Scientist: The target is phosphoheptose isomerase from Bacillota, with this sequence: MREQLDRAVDLLIACFRSGNKLLVCGNGGSAADSAHIVGEFVKGFLKKRPLPEEWSAALGGANLQMGLPAIDLTAQGAVISAILNDLGGECVYAQQVLAYANPGDVLIGLSTSGNAKNVELAMRAAKLRGAACIGMTGLGGGRLGALSDILIEAPEAETYRVQEIHLRLYHELCARVEAALFP

The starting minibinder is: GRSLRAEARRVLRDIDRRLASDSDGPARVRLRIARRRLRRALPEAEEDGDSEVTDVLMRAALRWYRYYLRRA

Folding the sequences together gives this model.
């Protein structure tokens, strides 16, 4: 688990340094985790991320920070309802991956069982688009295990315990990536 | 096809050379992922199965390397 977290940190640092972006998805409590992760990248988490002085001046001194590009695939209700209605529930994240992902991007898929079909399909789509896949799962990894380039496997079986561990892991992930990119 | 496989083999040699250098860093993870994907997509001489699917995945991995990883 520690080694896989270290690899995920390095992958995201390389991703953001290359001008690439992060996509995140999950269901239920793991959708809340998806939104939380994205929020920690888009603006400062533990560091102030100051704008260049000329940008701050051009923006009238507004209280803004440099951000890292991350998209929560669970957040757009109109897109999700359209995909559910027109294509089917398994497609809700994969269809967005096909639209958004570019080579060098990263998808984080959260599934406490490791068997969420809509996350599985998103990872398959990410591979076709040239994006790397990080899976965050519980014990055993489920079907996401084989699809993940990096698998972060919480050593718990109960959903809420898996999510508690995921919270600590993605806070560390976000903090370490921030520290490397905004020293 | 034949030219696709030749390109994949050239890229694999380049990745192996870059990984053999004693530089550690975030780019190594991406190179290792690209290598694994190319090795899995590149058929052996006796490979059975649908080469069309492997060609699609191979093109995706080569595009990733060509446009984003080679210059890293």
């Amino acid at each position: 688990m520690r080694e896989q977290l270290d690899r995920a940190v390095d992958l995201l640092i390389a991703c953001f340094r290359s001008g690439n972006k992060l996509l995140v998805c999950g269901n239920g409590g793991s959708a809340a985790d998806s939104a939380h992760i994205v929020g920690e990248f888009v603006k400062g988490f533990l560091k102030k991320r100051p704008l260049p002085e000329e940008w701050s001046a051009a923006l009238g001194g507004a209280n803004l920070q440099m951000g890292l590009p991350a998209i929560d695939l669970t957040a757009q209700g109109a897109v999700i309802s359209a995909i559910l209605n027109d294509l089917g529930g398994e497609c809700v994240y994969a269809q967005q991956v096909l639209a958004y992902a570019n080579p060098g991007d990263v998808l984080i898929g959260l599934s406490t069982s490791g068997n969420a079909k809509n996350v599985e399909l998103a990872m398959r789509a990410a591979k076709l688009r040239g994006a790397a896949c990080i899976g965050m799962t519980g014990l055993g990894g489920g079907r996401l295990g084989a699809l993940s380039d990096i698998l972060i496997e919480a050593p718990e079986a109960e959903t809420y315990r898996v999510q508690e561990i995921h919270l600590r892991l993605y806070h560390e992930l976000c903090a370490r990536v921030e520290a490397a990119l905004f020293p | 096809g034949r030219s696709l496989r030749a390109e994949a083999r050239r890229v694999l040699r380049d990745i192996d050379r870059r990984l053999a250098s004693d530089s550690d860093g975030p780019a190594r993870v991406r190179l290792r992922i690209a290598r694994r994907r190319l090795r899995r997509a590149l058929p052996e001489a006796e490979e059975d199965g649908d080469s069309e699917v492997t060609d699609v995945l191979m093109r995706a991995a080569l595009r990733w390397y060509r446009y984003y990883l080679r210059r890293a």

Every structure and binding outcome here is predicted rather than measured.

What happens with R to K at position 37, in the binder's second helix?

Colleague: Predicted affinity is lower, so the starting design remains our reference, the best design so far. Lysine keeps the positive charge but offers fewer hydrogen-bonding options. Neither design has a reliable placement on the target, so contacts cannot explain the drop.

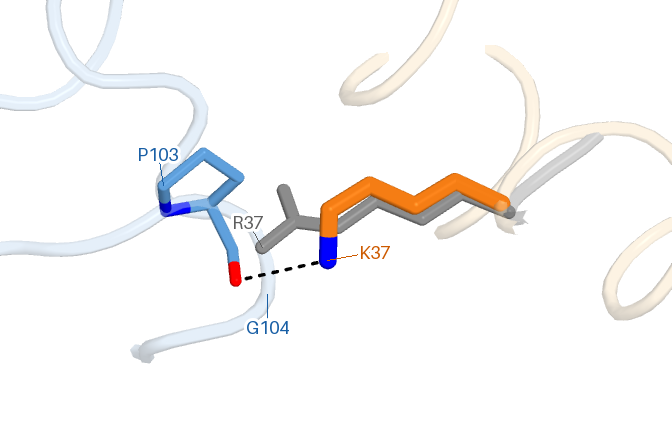
R to K at binder position 37, with the old binder overlaid on the new pose, the old side chain gray, the new one orange, and target P103 and G104 blue. Here and below, any dashes link polar atoms that lie close in one sampled model; the description keeps to bonds found in a majority of the models.

Scientist: And I to Y at position 33, on the same helix?

Colleague: That is expected to hurt. A branched aliphatic side chain becomes a larger aromatic one with a polar tip. It may fit less well, though the docking is uncertain before and after.

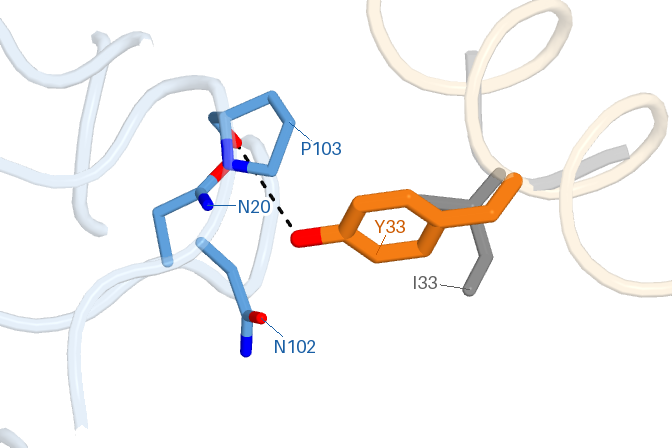
I to Y at binder position 33, with target N20, N102 and P103 and the old binder overlaid on the new pose.

Scientist: What about P to Q at position 26, early in that helix?

Colleague: Predicted binding is about the same, and the reference keeps proline. Glutamine replaces a rigid ring with a flexible, neutral chain, but neither version settles into a clear position on the target.

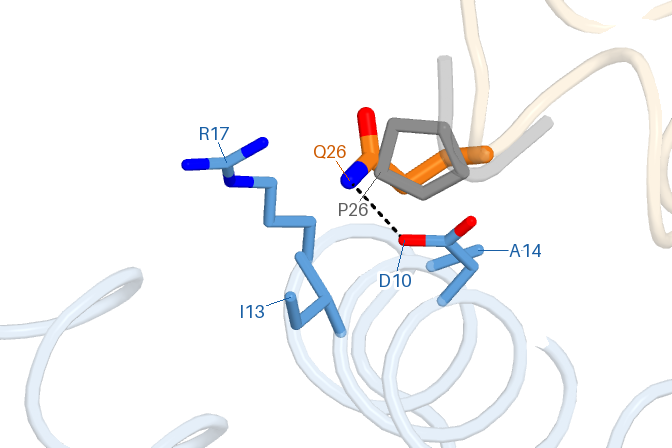
P to Q at binder position 26, with target D10, I13, A14 and R17.

Scientist: In the binder's third helix, what does Y to W at position 68 do?

Colleague: It is predicted to weaken binding. Tryptophan enlarges the ring system and drops the hydroxyl. The added bulk may be unwelcome, but there are no dependable contacts to confirm that.

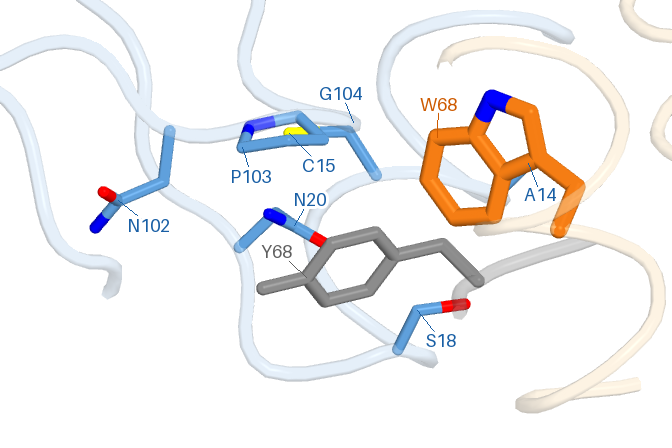
Y to W at binder position 68, with target residues including A14, S18 and G104.

Scientist: How does R to G at position 30, in the second helix, fare?

Colleague: This mutant is less likely to bind, by the model. Glycine removes the charged side chain and tends to loosen helices. That could contribute, although how either design meets the target is unresolved.

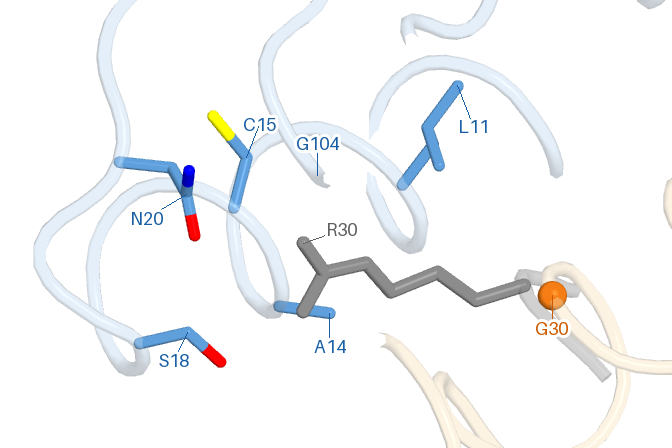
R to G at binder position 30, with target residues including L11, A14 and S18.

Scientist: And R to G at position 37?

Colleague: The predicted effect is negative, again without a trustworthy docking. Since lysine also falls short here, lost charge and a more flexible backbone are probably not the whole story.

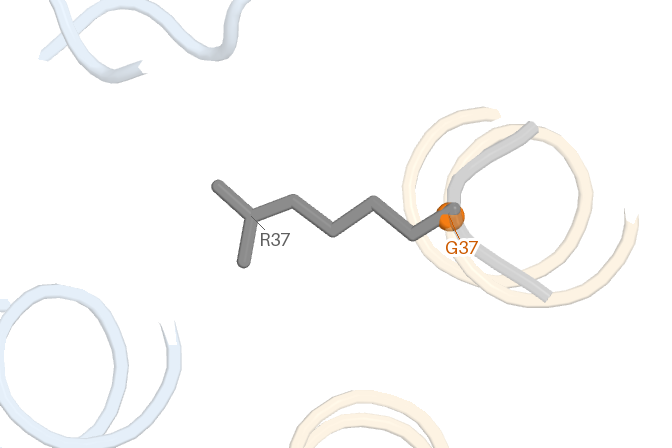
R to G at binder position 37, with the old binder overlaid on the new pose.

Scientist: What comes of Y to F at position 68?

Colleague: Predicted affinity is essentially unchanged, and tyrosine stays. The contacts remain unknown, but comparing phenylalanine with tryptophan suggests that ring size matters more here than the hydroxyl.

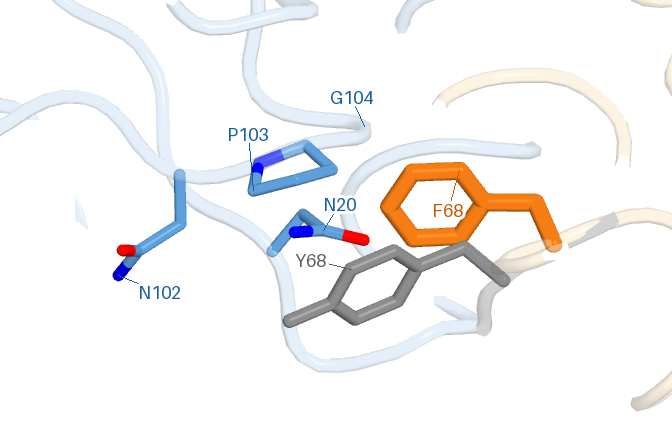
Y to F at binder position 68, with target N20, N102, P103 and G104.

Scientist: What about R to L at position 30?

Colleague: The substitution is expected to hurt. Leucine is hydrophobic and suits helices well, so helix loosening is unlikely to explain both this result and glycine's. No clear binding arrangement emerges to offer another reason.

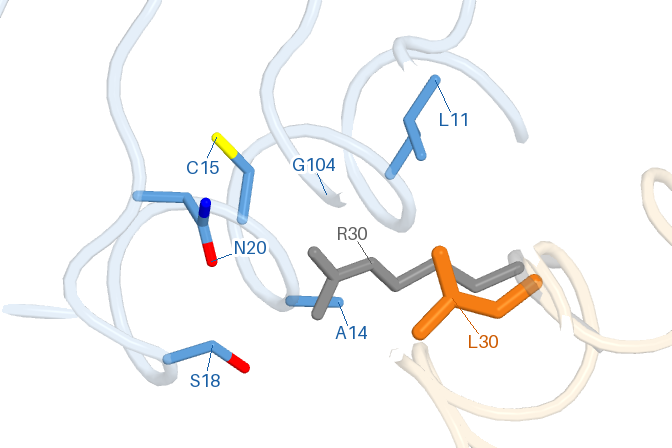
R to L at binder position 30, with target residues including L11, A14 and C15.

Scientist: How about R to Q at position 37?

Colleague: Predicted affinity falls. Glutamine can form hydrogen bonds, but it is shorter than arginine and uncharged. With the binder's placement in doubt, no particular lost contact can be blamed.

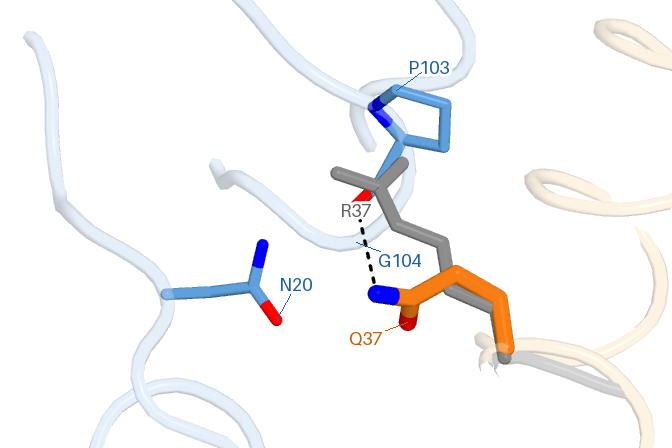
R to Q at binder position 37, with target N20, P103 and G104 and the old binder overlaid on the new pose.

Scientist: And P to R at position 26?

Colleague: By the model, that mutant is less likely to bind. Glutamine is tolerated here, so arginine's charge or size seems a likelier cause than losing proline. The docking is too uncertain to say more.

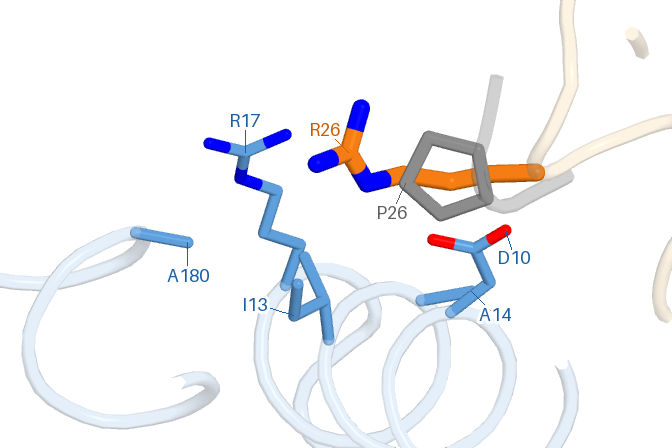
P to R at binder position 26, with target residues including D10, I13 and R17.

Scientist: What does R to L at position 36, in the second helix, do?

Colleague: It is predicted to weaken binding. Leucine gives up arginine's reach, charge and side-chain hydrogen bonds. Any of those might matter, as neither design yields reliable contacts.

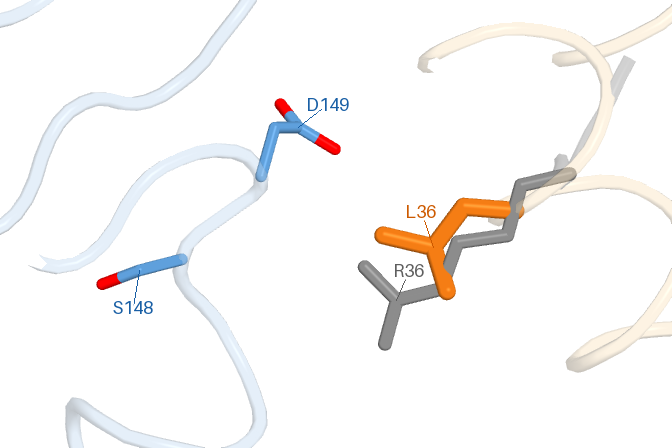
R to L at binder position 36, with target S148 and D149.

Scientist: And V to T at position 56, in the third helix?

Colleague: The predicted effect is neutral, so valine stays. Threonine has a similar shape, with a hydroxyl replacing a methyl. Unlike the reference, this mutant can be placed on the target, but its T56 only grazes target L128, which may be why the swap counts for little.

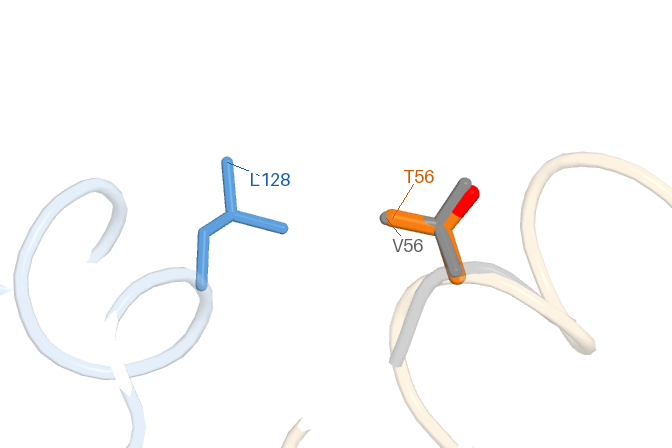
V to T at binder position 56, with target L128.

Scientist: What happens with R to N at position 37?

Colleague: It is expected to hurt, and the placement is unresolved with either residue. The short, neutral asparagine joins lysine, glycine and glutamine in falling behind, suggesting that this position needs arginine's long reach and guanidinium group.

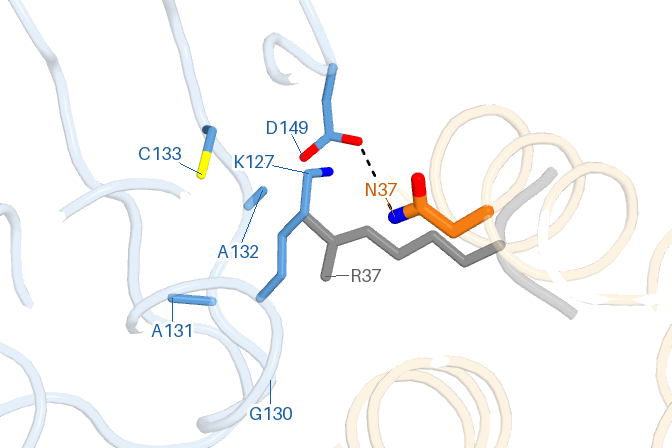
R to N at binder position 37, with target residues including K127, A131 and D149.

Scientist: How about R to V at position 30?

Colleague: Predicted affinity is higher, and this mutant becomes the reference. The previously uncertain binder now has a defined position, yet its V30 only brushes target A14, too little to explain the gain. Since glycine and leucine both do worse than arginine, a compact branched side chain may be what lets the neighboring residues settle against the target.

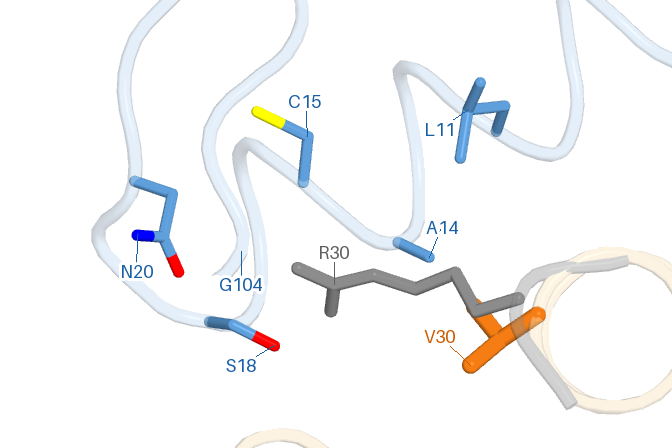
R to V at binder position 30, with target residues including L11, A14 and S18.

Scientist: With V30 carried forward, what does I to R at position 33 do?

Colleague: It is predicted to weaken binding greatly. In the reference, binder I33 rests against target L11 and D149, whereas the mutant loses any reliable placement. Arginine could in principle pair with D149, but a long, charged chain probably disrupts the packing at L11. Tyrosine's earlier result also fits a preference for something smaller and nonpolar.

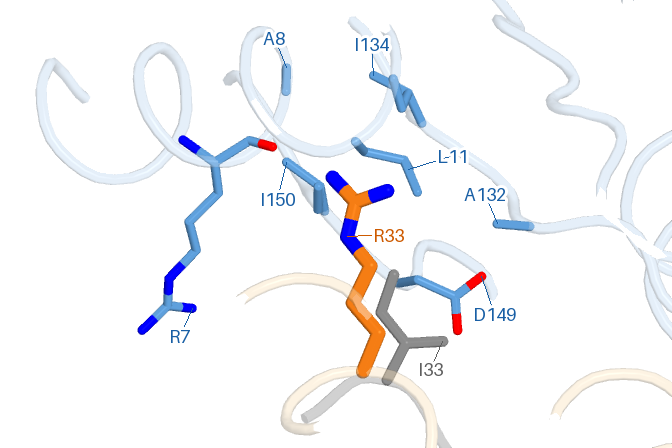
I to R at binder position 33, with the mutant overlaid on the earlier design's pose and target residues including R7, L11 and D149.

Scientist: And A to E at position 60, in the third helix?

Colleague: The predicted effect is negative, so alanine stays. Binder A60 sits against target L128, and with glutamate the docking becomes uncertain. A larger, charged side chain plausibly fits poorly against that hydrophobic leucine.

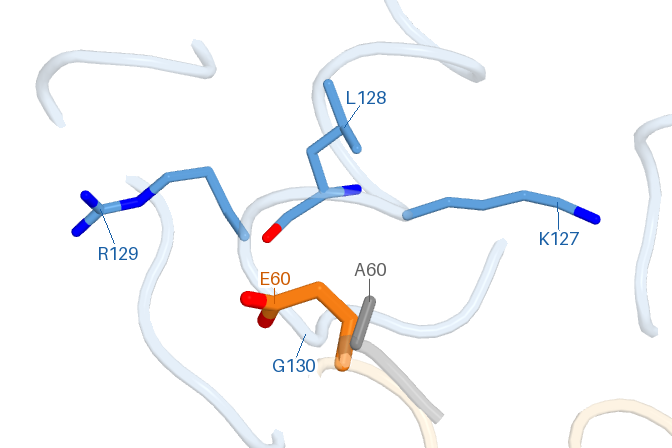
A to E at binder position 60, with target K127, L128, R129 and G130.

Scientist: What about Y to H at position 67, on the same helix?

Colleague: This mutant is far more likely to bind, by the model, and becomes the reference. Like tyrosine, histidine hydrogen-bonds to target N20 and lies against N20, P103 and G104. It loses tyrosine's hydrogen bond to the backbone of target S18, while binder Y68 gains packing against S18. The smaller polar ring may let the helix seat better, though these modest contact changes do not fully explain so large a gain.

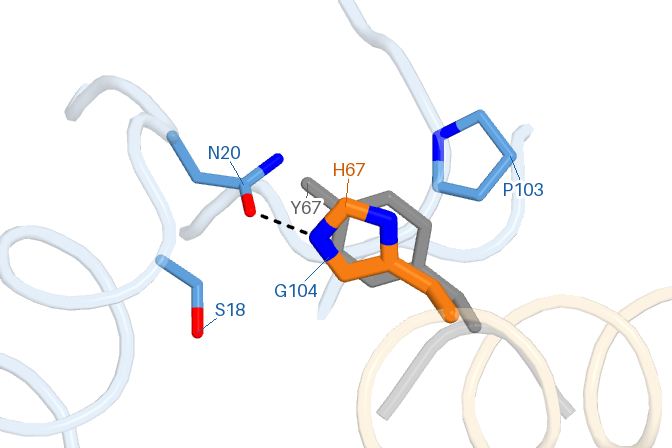
Y to H at binder position 67, with target S18, N20, P103 and G104.

Scientist: Which design comes out best overall?

Colleague: The one combining R to V at position 30 with Y to H at position 67. Its predicted affinity is far higher than the starting design's, and its interface is modelled with confidence. Its sequence is: GRSLRAEARRVLRDIDRRLASDSDGPARVVLRIARRRLRRALPEAEEDGDSEVTDVLMRAALRWYRHYLRRA

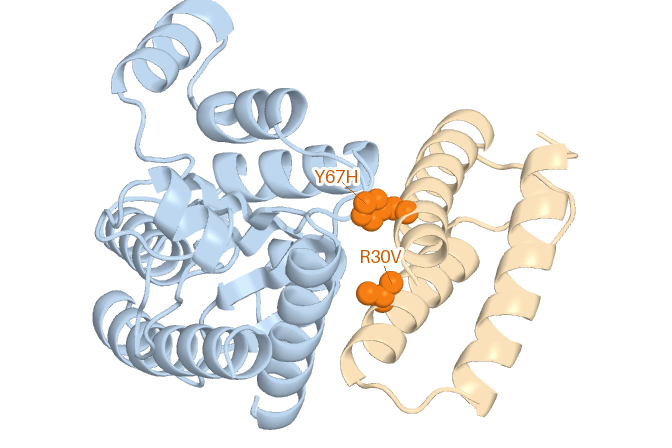
The whole final complex, with the target pale blue, the binder pale orange, and the side chains that differ from the start as orange spheres.

Scientist: So what does this target want from a binder?

Colleague: The predictions favor two helices that combine hydrophobic packing with hydrogen bonds to the target's backbone. On the binder's second helix, P26 meets target D10, I13 and A14, while V29 and I33 cover target L11. Valine is the preferred residue among those tried at position 30. Binder R36 hydrogen-bonds to the backbone of target D149. Binder R37 forms a salt bridge with that aspartate and a hydrogen bond to the backbone of target A131, despite the like charge of target K127 nearby.

On the third helix, the predictions favor a small alanine at 60 against target L128, a compact polar ring at 67 beside target N20, and a single aromatic ring at 68 against target A14, S18 and G104. Binder W64 contacts target L11, G104, A131 and A132, while binder R63 and R71 hydrogen-bond to the backbone of target L128 and S18, respectively. No substitution tests those three binder positions, or V29.

The predictions argue against arginine or tyrosine at binder position 33, glutamate at 60, glycine or leucine at 30, arginine at 26 and tryptophan at 68. They also favor keeping the arginines at 36 and 37. Most of those comparisons come from designs with uncertain docking, so the clearest structural lesson is to keep large, charged side chains out of positions 33 and 60, which face the target's leucines.